# Reading a Binder Interface on a Roadblock/LAMTOR2 Domain Protein

## The target and its site

The target is a Roadblock/LAMTOR2 domain-containing protein from an Acidobacteriota bacterium, and the chain used here may be only one domain of it. Proteins of this family are small folds found across many branches of life.

Target sequence: MSFRDVLEGIRERVEGTLAVSLLGLDGITVDSINPGRVPLDVMGAEFSGFLKSIRLSNTELNTGEVQQFSLVTERYIAFVSAVTTEYYVLLVTTSNGNYGRARFELARAKQVLRDELS

The binder is a 70-residue minibinder built from helices.

Starting binder sequence: SRQRKRLRRRITKALDKFEAEHPDASDDALEFSFLRVVEIFNEADLDEAEEFDFDELFEEALAEYEEMQQ

A model of the two together, with the target as the first chain:
Amino acid sequence: MSFRDVLEGIRERVEGTLAVSLLGLDGITVDSINPGRVPLDVMGAEFSGFLKSIRLSNTELNTGEVQQFSLVTERYIAFVSAVTTEYYVLLVTTSNGNYGRARFELARAKQVLRDELS
Amino acid sequence: SRQRKRLRRRITKALDKFEAEHPDASDDALEFSFLRVVEIFNEADLDEAEEFDFDELFEEALAEYEEMQQ
């Protein structure tokens, strides 16, 4: 199963998907699907920084590894799901996106992507 | 390890079957059940996990979720 197949599966099963991308923390996009034409390059750079910052802060909290976070805005929801220490998935949905479906599909995709990236 | 990767693929296959068998399960129920099975797997050593019935673990996790909703 290819990276594109996994990302396409997320887009198909999560209603309201504007974009989904597999990114490295170094800022390199591995693959992406962007039917909503969101500024995915800018968002990827910003969320890579957010994830790094959250991980740094989280070490002080002794809560274990960062798994996922989201940013809810008036116009969209951005979900960041850590896959490995170096890669993550960014999923952007409309503001009324199904939170439960998005979280479930990201958890499913993570298991497959970890096998492909290892 | 190859053993760990093979066991994770067994979990993924069981998840696909579980989801297909429960078309009315909420997304929260599916997520809870999946994460619970993964937790059980991660806490076990690999030889112990080889003996798991993942289909049964998914059903038990769903039952646990439903009990919590009462």
């Amino acid at each position: 199963m290819s990276f594109r197949d996994v990302l396409e599966g997320i887009r198909e099963r999560v209603e309201g998907t504007l974009a989904v991308s597999l990114l490295g923390l170094d800022g390199i996009t591995v693959d992406s699907i962007n039917p909503g034409r969101v500024p995915l390059d800018v968002m990827g750079a910003e969320f890579s920084g957010f994830l790094k910052s959250i991980r740094l802060s989280n070490t002080e909290l002794n809560t274990g590894e960062v798994q996922q976070f989201s940013l809810v805005t008036e116009r969209y929801i951005a979900f960041v799901s850590a896959v490995t220490t170096e890669y993550y998935v960014l999923l952007v949905t409309t503001s009324n996106g199904n939170y439960g479906r998005a979280r479930f599909e990201l958890a499913r995709a993570k298991q497959v992507l970890r096998d492909e990236l290892s | 390890s190859r053993q760990r990767k093979r066991l994770r693929r067994r979990i993924t296959k069981a998840l696909d079957k579980f989801e297909a068998e429960h078309p009315d399960a909420s997304d929260d129920a599916l997520e809870f059940s999946f994460l619970r099975v993964v937790e059980i797997f991660n806490e076990a050593d690999l030889d112990e996990a080889e003996e798991f019935d993942f289909d049964e673990l998914f059903e038990e996790a769903l039952a646990e979720y439903e009990e919590m909703q009462q």

The structures below are computed, and so is the direction of every change in binding; no experiment has confirmed any of them.

The site lies mostly on target helices, with Asn98 and Ser118 in loops at its edges. Arginines dominate it: Arg101, Arg103, Arg108 and Arg114. Between them sit greasy or small residues, Phe104, Ala107 and Val112, along with Gln111 and the acidic Asp115.

The starting binder meets this surface with helices 1 and 2. On helix 1, Arg8 pairs with the target's Asp115, Leu15 rests on Phe104 and Arg108, and Asp16 and Glu19 form salt bridges with arginines. On helix 2, Asp27 and Glu31 pair with Arg101 and Arg103, while Leu30 and Phe34 supply nonpolar contact.

Each trial makes one or more mutations in the parent, meaning the best design so far. A variant becomes the new parent only if it is predicted to bind better.

## Helices 1 and 2 against the arginines

Q: Statement: in the binder, Asp16 to Ile would impair recognition of the target. True?

A: True; recognition is predicted to be greatly impaired, and the parent stays. Asp16, on helix 1, forms a salt bridge with the target's Arg108. With Ile there, the model no longer settles on a reliable complex, so no new contacts can be read. A likely reason is that Ile has no charge to offer an arginine.

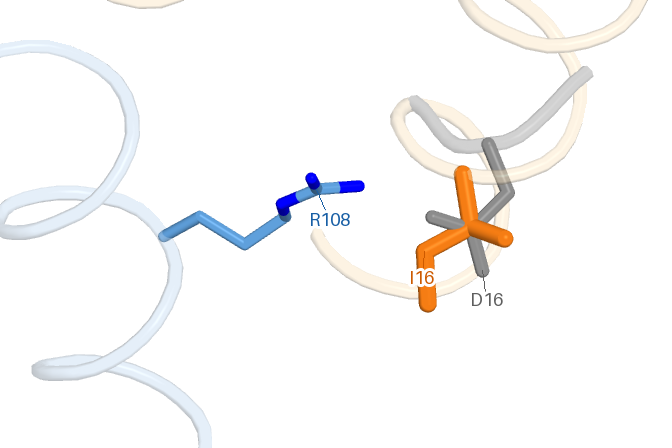
Asp16 to Ile beside the target's Arg108, with the old side chain gray, the new one orange and the target blue. Only one of the repeated predictions is pictured each time, with dashes for its possible hydrogen bonds; the text follows the consensus of the predictions, so the two can differ.

Q: Do the mutations Asp16 to Glu, Glu19 to Asp and Leu35 to Ala, made together, strengthen how the binder holds onto the target?

A: No, binding is predicted to get much weaker, and the parent is kept. Glu19 on helix 1 bridges the target's Arg101 and Arg108 and touches Phe104, though it also sits near the like-charged Glu105. Leu35 on helix 2 only grazes Ala107. The variant gives no dependable pose. Both acids keep their charge but change length, which may upset the pairing; the trial cannot say which mutation matters.

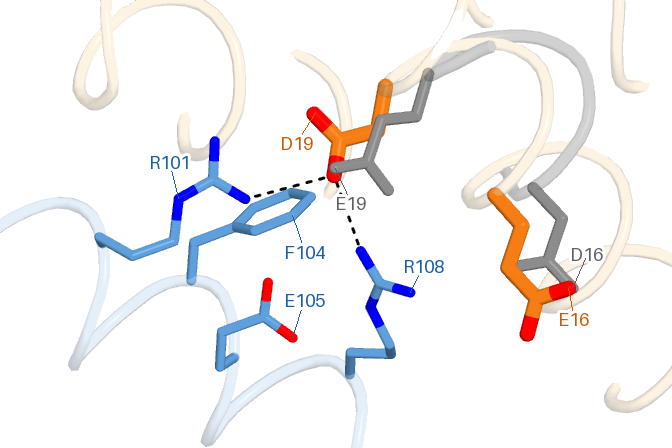
Glu19 to Asp and Asp16 to Glu, near the target's Arg101, Phe104, Glu105 and Arg108.

Q: Would it be possible for you to tell me how binding shifts, if at all, with the Phe34 to Tyr variant of this binder?

A: It is predicted to shift downward, and the parent stands. Phe34, on helix 2, lies against the target's Ala107, Arg108 and Gln111. The Tyr variant has no trustworthy pose, so its own contacts are unknown. Tyr differs from Phe only by a hydroxyl group, so the added polarity and bulk are probably unwelcome here.

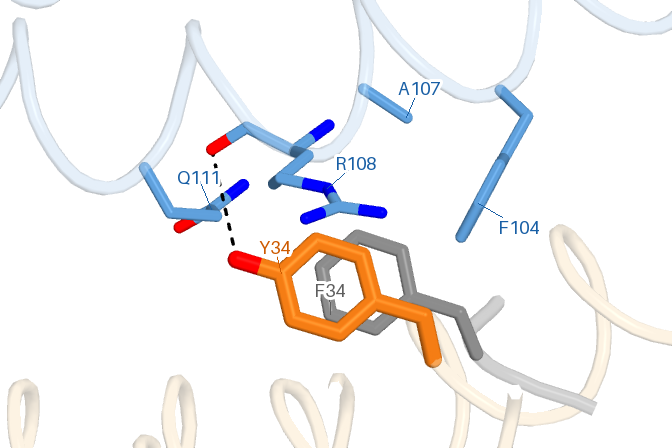
Phe34 to Tyr, near the target's Phe104, Ala107, Arg108 and Gln111.

Q: Statement: Glu31 to Asp would impair recognition of the target. True?

A: True, recognition is predicted to be impaired, and by a wide margin; the parent is unchanged. Glu31, on helix 2, forms a salt bridge with the target's Arg103 and also lies against Phe104. The model finds no convincing placement for the Asp version. Asp has the same charge on a shorter side chain, so lost reach is the likeliest explanation.

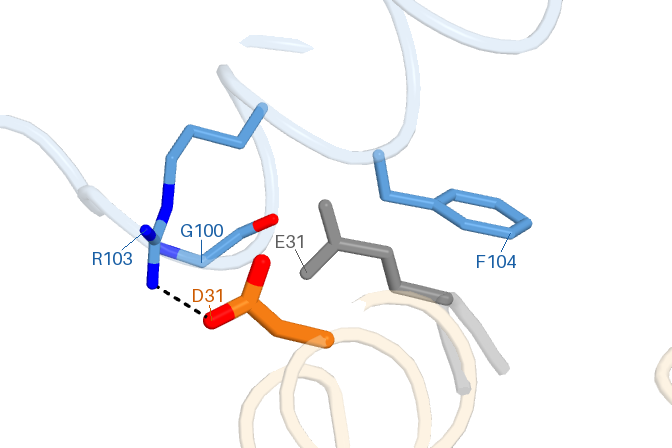
Glu31 to Asp, near the target's Gly100, Arg103 and Phe104.

## Across Phe104 and its neighbors

Q: Do Asp27 to His, Leu30 to Met and Phe34 to Val, combined, strengthen the binder's hold on the target?

A: No, the hold is predicted to become far weaker, and the parent remains. All three residues are on helix 2. Asp27 pairs with the target's Arg101, hydrogen-bonds to that residue's backbone and to Asn98, and lies against Gly100. Leu30 covers Phe104, and Phe34 covers Ala107, Arg108 and Gln111. No reliable complex emerges. Losing the acid at 27 and the ring at 34 could each hurt, but the effects are not separated.

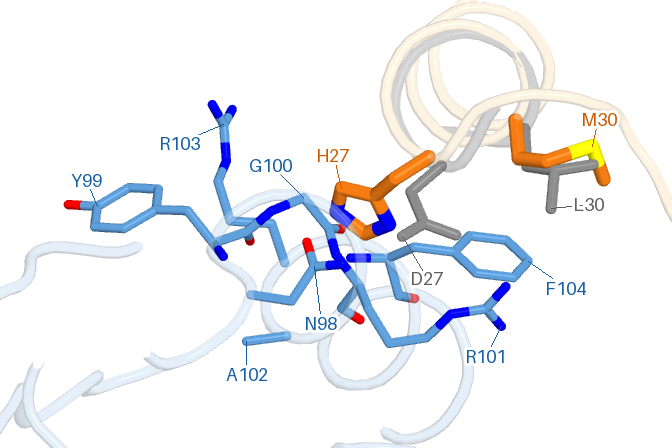
Asp27 to His and Leu30 to Met, laid onto the earlier design's pose, near target residues including Asn98, Arg101 and Phe104.

Q: Would it be possible for you to tell me how binding shifts, if at all, when Leu15 to Met, Glu19 to Trp and Asp27 to Thr are made together?

A: A large downward shift is predicted, so the parent carries on. Leu15 normally rests on the target's Phe104 and Arg108, Glu19 pairs with Arg101 and Arg108, and Asp27 pairs with Arg101. The model cannot place the variant with confidence. Two of the mutations remove a negative charge facing arginine, a plausible cause, though the blame cannot be divided.

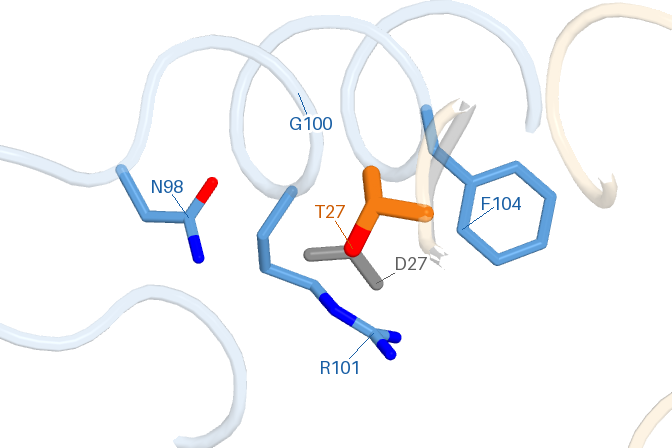
Asp27 to Thr, laid onto the earlier design's pose, near the target's Asn98, Gly100, Arg101 and Phe104.

Q: Statement: Arg8 to Glu, Leu30 to Arg and Glu31 to His would together impair recognition of the target. True?

A: True; the prediction is a severe loss, and the parent holds its place. Arg8, on helix 1, forms a salt bridge with the target's Asp115. Leu30 covers Phe104, and Glu31 pairs with Arg103. The new contacts cannot be read, because no pose is dependable. Charge offers a simple reading: Glu8 would face an acid, and Arg30 would join a surface already rich in arginine.

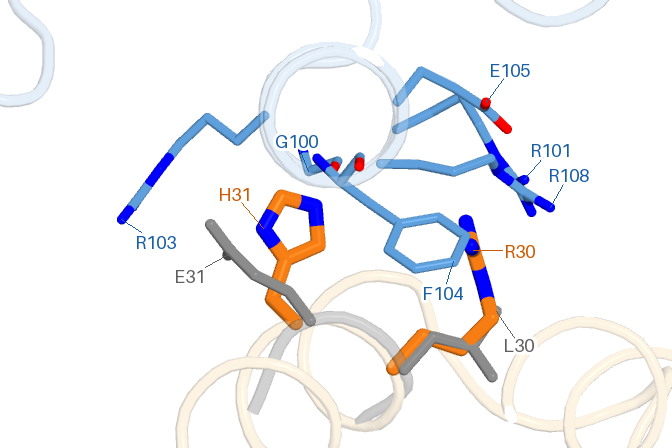
Glu31 to His and Leu30 to Arg, laid onto the earlier design's pose, near target residues including Arg101, Arg103 and Phe104.

Q: Does the combination of Lys5 to Met, Glu19 to Ser and Leu30 to Met strengthen binding to the target?

A: No, binding is predicted to be much weaker, and the parent is retained. Lys5, near the start of helix 1, makes only slight contact with the target's Asp115. Glu19 has the larger role, pairing with Arg101 and Arg108, while Leu30 covers Phe104. The variant has no well-defined complex. Ser carries no charge for the arginines, which may contribute, but the three changes are not tested apart.

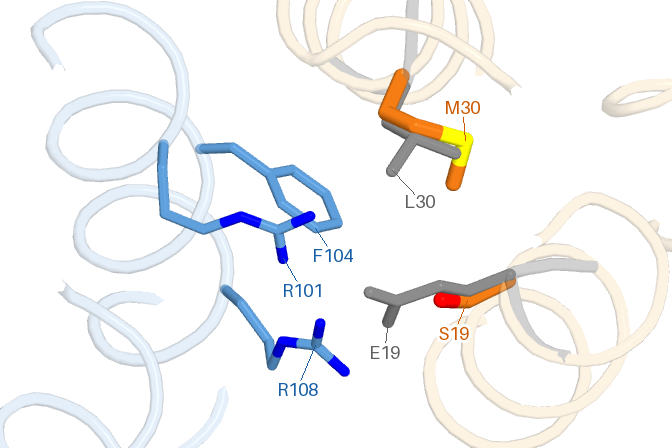
Glu19 to Ser and Leu30 to Met, laid onto the earlier design's pose, near the target's Arg101, Phe104 and Arg108.

Q: Can you tell me how binding shifts, if at all, with the variant carrying Lys5 to Tyr, Glu31 to Gln and Phe34 to Trp?

A: It is predicted to shift sharply downward, leaving the parent in place. Glu31 gives up its charged partnership with the target's Arg103, and Phe34 is swapped for a larger ring where it meets Ala107, Arg108 and Gln111. Lys5 had little contact to lose. Again the modelled complex is unreliable. Gln is neutral, so a missing salt bridge is one possible cause among three changes.

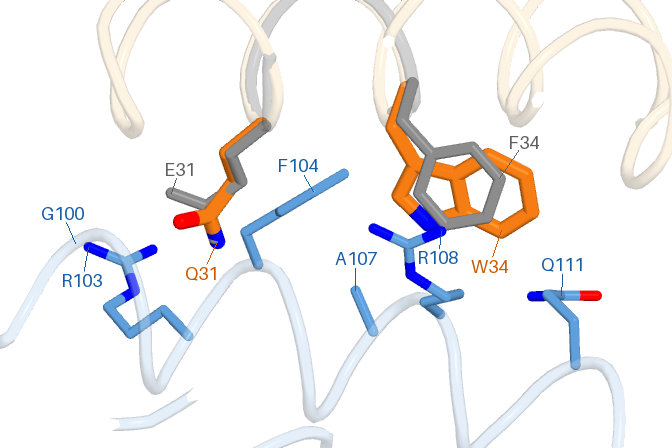
Phe34 to Trp and Glu31 to Gln, laid onto the earlier design's pose, near target residues including Arg103, Ala107 and Gln111.

## From the end of helix 2 to helix 4

Q: Statement: Asn42 to Asp would impair recognition of the target. True?

A: Not true; recognition is predicted to improve, and this variant becomes the new parent. Residue 42 lies toward the end of helix 2, and neither Asn nor Asp shows a lasting contact with the target in this comparison. The contacts therefore don't explain the gain. An added negative charge may suit an arginine-rich surface even without a defined partner.

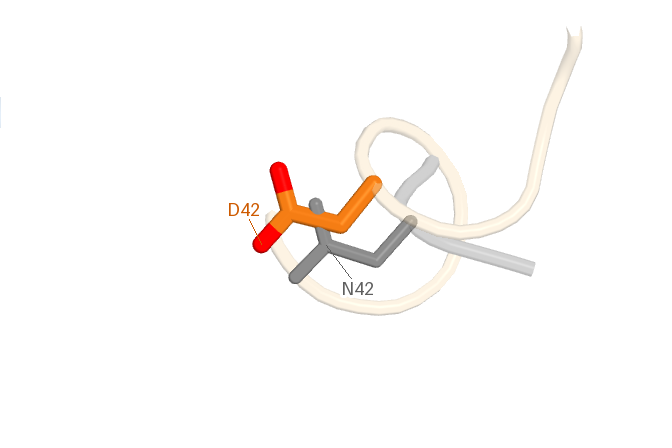
Asn42 to Asp on the binder, with no target residue close enough to be drawn.

Q: Do Lys5 to Arg, Leu30 to Ile and Leu35 to Asp, made together in the new parent, strengthen the binder's grip?

A: No, the grip is predicted to loosen greatly, and the Asp42 parent stays. In this parent, the side chain of Lys5 hydrogen-bonds to the backbone of the target's Asp115 and lies against that residue. Leu30 covers Phe104, and Leu35 brushes Ala107. The variant yields no credible pose. A charged Asp beside nonpolar Ala107 is a reasonable suspect, but not an isolated one.

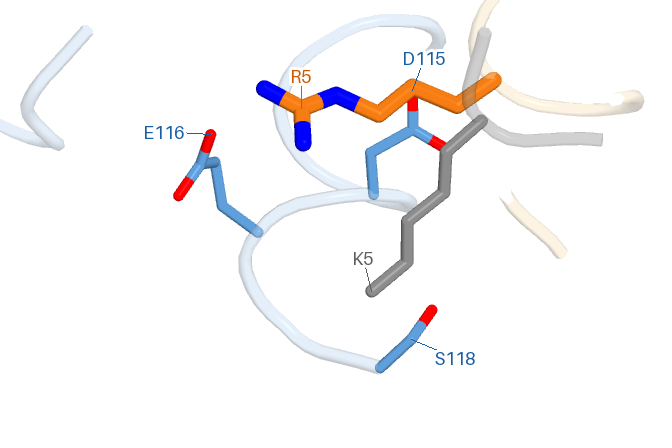
Lys5 to Arg, near the target's Asp115, Glu116 and Ser118.

Q: Would it be possible for you to tell me how binding shifts, if at all, with the Ala63 to Glu variant?

A: It isn't predicted to shift noticeably, so the parent is kept. Ala63 is on helix 4 and has no lasting contact with the target, and neither does Glu63. A surface position away from the interface probably has little influence on binding, even when it gains a charge.

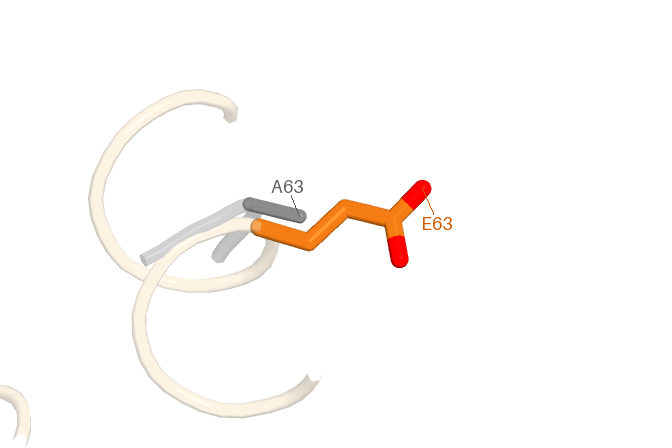
Ala63 to Glu on the binder, with no target residue close enough to be drawn.

Q: Statement: Phe34 to His would impair recognition of the target. True?

A: True, recognition is predicted to be impaired, and the parent remains. This time the contacts can be compared. Phe34 touches the target's Ala107, Arg108 and Gln111, whereas His34 keeps only Ala107. His is a smaller, more polar ring, which probably makes it a poorer cover for this patch.

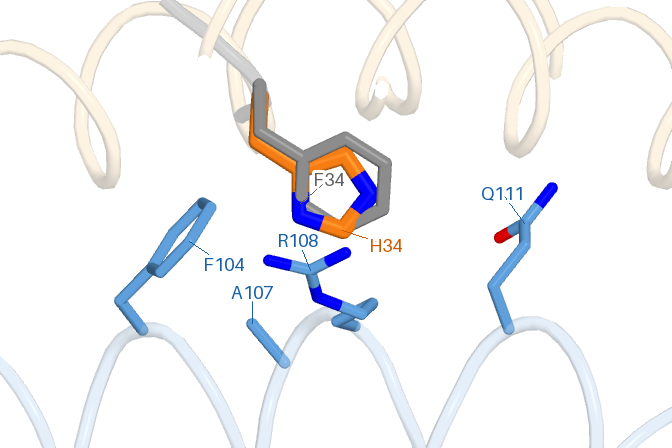
Phe34 to His, near the target's Phe104, Ala107, Arg108 and Gln111.

Q: Does the set Leu30 to Ile, Glu31 to Ala and Leu35 to Phe strengthen how the binder holds onto the target?

A: No, a much weaker hold is predicted, and the parent is unchanged. Leu30 and Glu31 both touch the target's Phe104, and Glu31 also pairs with Arg103. Leu35 sits at the margin, near Ala107. The model offers no pose worth reading. Ala can supply neither the charge nor the length of Glu, which may be part of the problem.

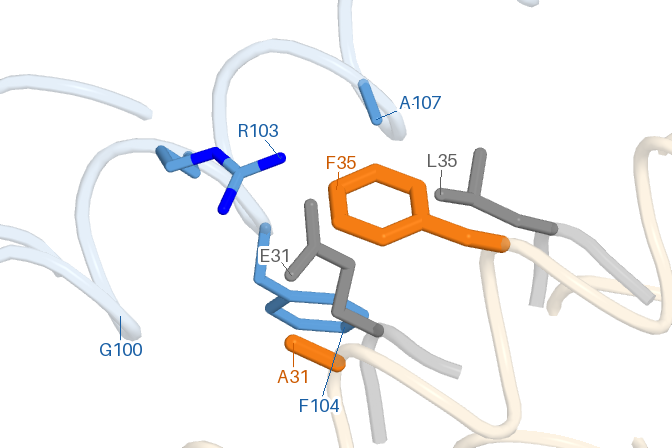
Glu31 to Ala and Leu35 to Phe, near the target's Gly100, Arg103, Phe104 and Ala107.

Q: Can you tell me how binding shifts, if at all, with Gln3 to Arg, Thr12 to Leu and Phe41 to Leu together?

A: A large upward shift is predicted, and this variant becomes the parent. Only residue 12, on helix 1, changes its direct contact: Thr12 grazes the target's Gln111 and Val112, while Leu12 lies firmly against Val112. Residues 3 and 41 have no lasting target contact before or after. Matching a nonpolar side chain to Val112 may help, but the three mutations arrive together, so none can claim the gain.

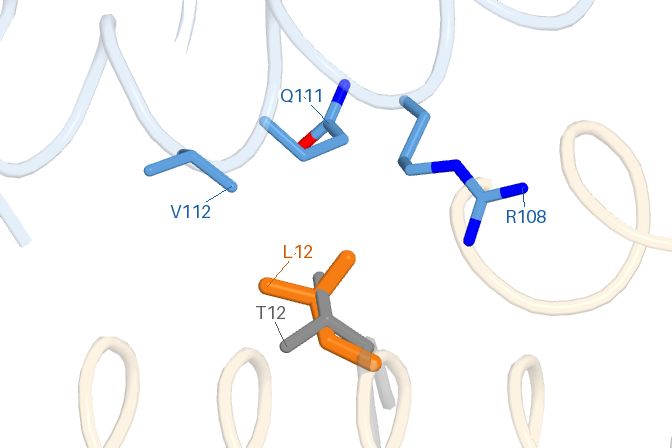
Thr12 to Leu, near the target's Arg108, Gln111 and Val112.

## Phe34, the chain ends and Arg108

Q: Statement: in this newer parent, Phe34 to Tyr would impair recognition of the target. True?

A: True; a large impairment is predicted, and the parent stays. Tyr34 retains the target's Ala107 but loses Arg108 and Gln111. Contacts elsewhere go too: Arg8 with Arg114, Leu12 with Val112, and Val38 with Gln111. The extra hydroxyl is probably hard to accommodate, and the losses suggest that the binder as a whole sits less well.

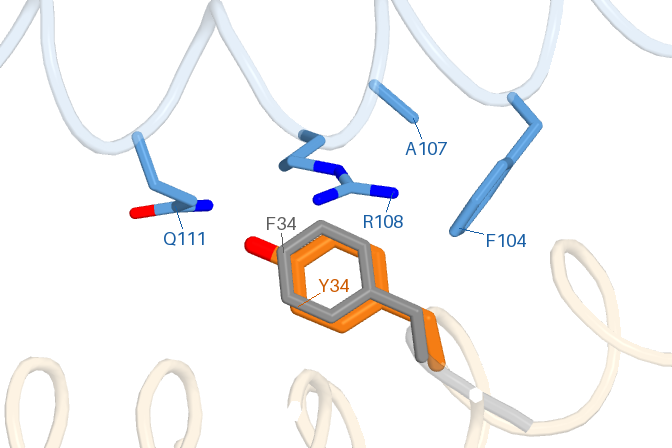
Phe34 to Tyr in the newer parent, near the target's Phe104, Ala107, Arg108 and Gln111.

Q: Do Lys5 to Gln, Leu30 to Ile and Glu31 to Trp, taken together, strengthen binding?

A: No, binding is predicted to weaken greatly, and the parent is retained. Lys5 holds the backbone of the target's Asp115, Leu30 covers Phe104, and Glu31 pairs with Arg103. No dependable complex is found for the variant. Trp is bulky and uncharged, so it is a poor stand-in for Glu beside an arginine, though the other two changes may also contribute.

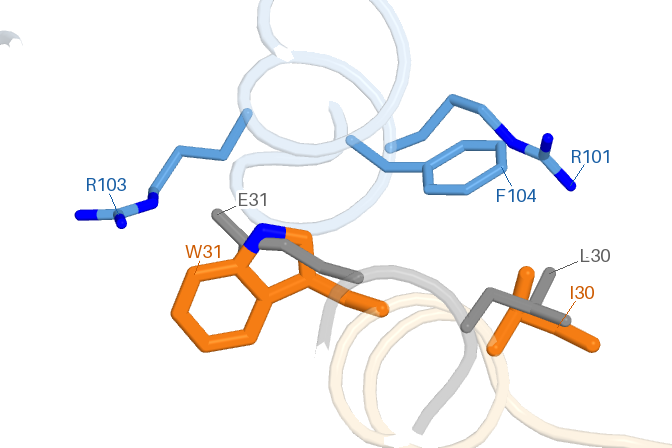
Glu31 to Trp and Leu30 to Ile, near the target's Arg101, Arg103 and Phe104.

Q: Would it be possible for you to tell me how binding shifts, if at all, with Arg3 to Gln, Ala63 to Glu and Met68 to Gln combined?

A: Essentially no shift is predicted, and the parent stands. Residue 3 is near the start of helix 1, and residues 63 and 68 are on helix 4. None has a lasting target contact in either version, which probably explains the small effect. Returning residue 3 to Gln costs nothing visible here, although opposing effects within the group could cancel.

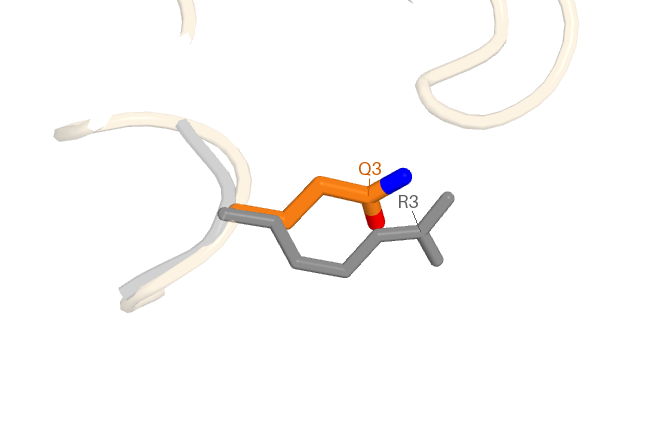
Arg3 to Gln on the binder, with no target residue close enough to be drawn.

Q: Statement: Asp16 to Glu, made alone, would impair recognition of the target. True?

A: Not true; recognition is predicted to stay steady, and the parent is kept. Asp16 forms a salt bridge with the target's Arg108, yet Glu16 shows no lasting contact. The lost contact would suggest a penalty, so contacts alone don't account for the result. Perhaps a negative charge near Arg108 is enough.

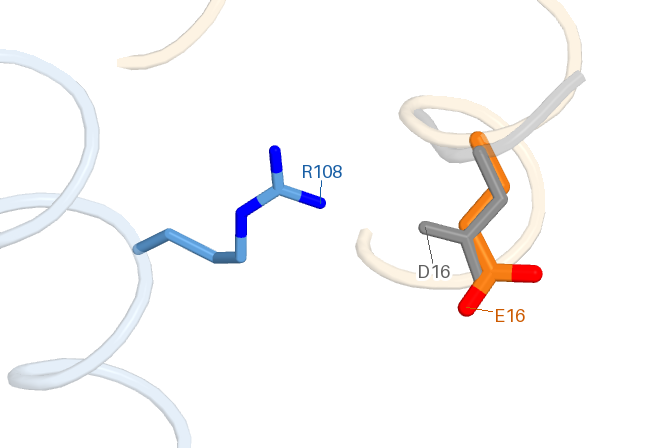
Asp16 to Glu, near the target's Arg108.

## The finished interface

The best design is the parent from the last trial. It carries Gln3 to Arg, Thr12 to Leu, Phe41 to Leu and Asn42 to Asp, and is predicted to bind far better than the starting binder.

Final binder sequence: SRRRKRLRRRILKALDKFEAEHPDASDDALEFSFLRVVEILDEADLDEAEEFDFDELFEEALAEYEEMQQ

In its modelled complex, Asp42 now forms a salt bridge with the target's Arg114, a contact that was not seen when the mutation was first made. Leu12 covers Val112, and Val38 touches Gln111.

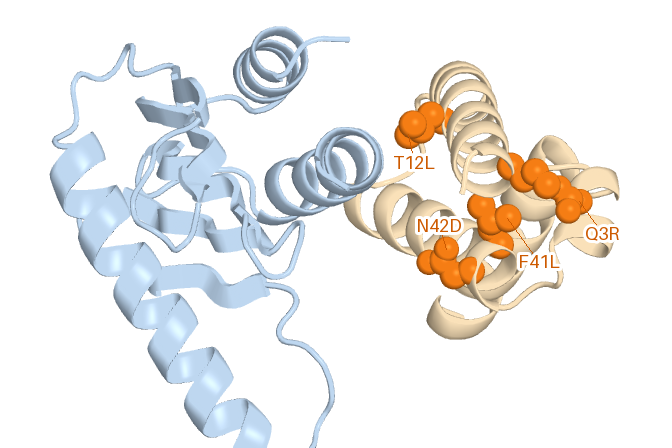
The whole final complex, with the target pale blue, the binder pale orange and the side chains that differ from the start shown as orange spheres.

## What this target wants from a binder

The predictions favor a binder that answers the target's arginines with acids and its nonpolar patches with well-fitted nonpolar side chains.

Position 31 gives the clearest lesson about charge. It favors Glu, facing Arg103: even Asp, tested alone, is predicted to be much worse, and every group that replaces Glu31 also fares badly. Position 16 favors an acid near Arg108. Ile is predicted to do great harm, while Glu does about as well as Asp in the later parent. At position 42, Asp is favored over Asn. Glu19 and Asp27 look worth keeping for their arginine pairs, but they are changed only within groups, so their individual weight is unproven.

Position 34 favors Phe, against Ala107, Arg108 and Gln111. Tyr and His are each predicted to be worse on their own, so polar rings are best avoided there; Val and Trp appear only in losing groups. Leu15 and Leu30 seem well suited to Phe104, and Leu12 to Val112, but again no trial isolates them. Near Asp115, Lys5 and Arg8 offer fitting positive charge, with the same caution.

Positions 3, 63 and 68, away from the contacts, appear tolerant. What the predictions advise against is removing an acid that faces an arginine, shortening Glu31, or making position 34 more polar.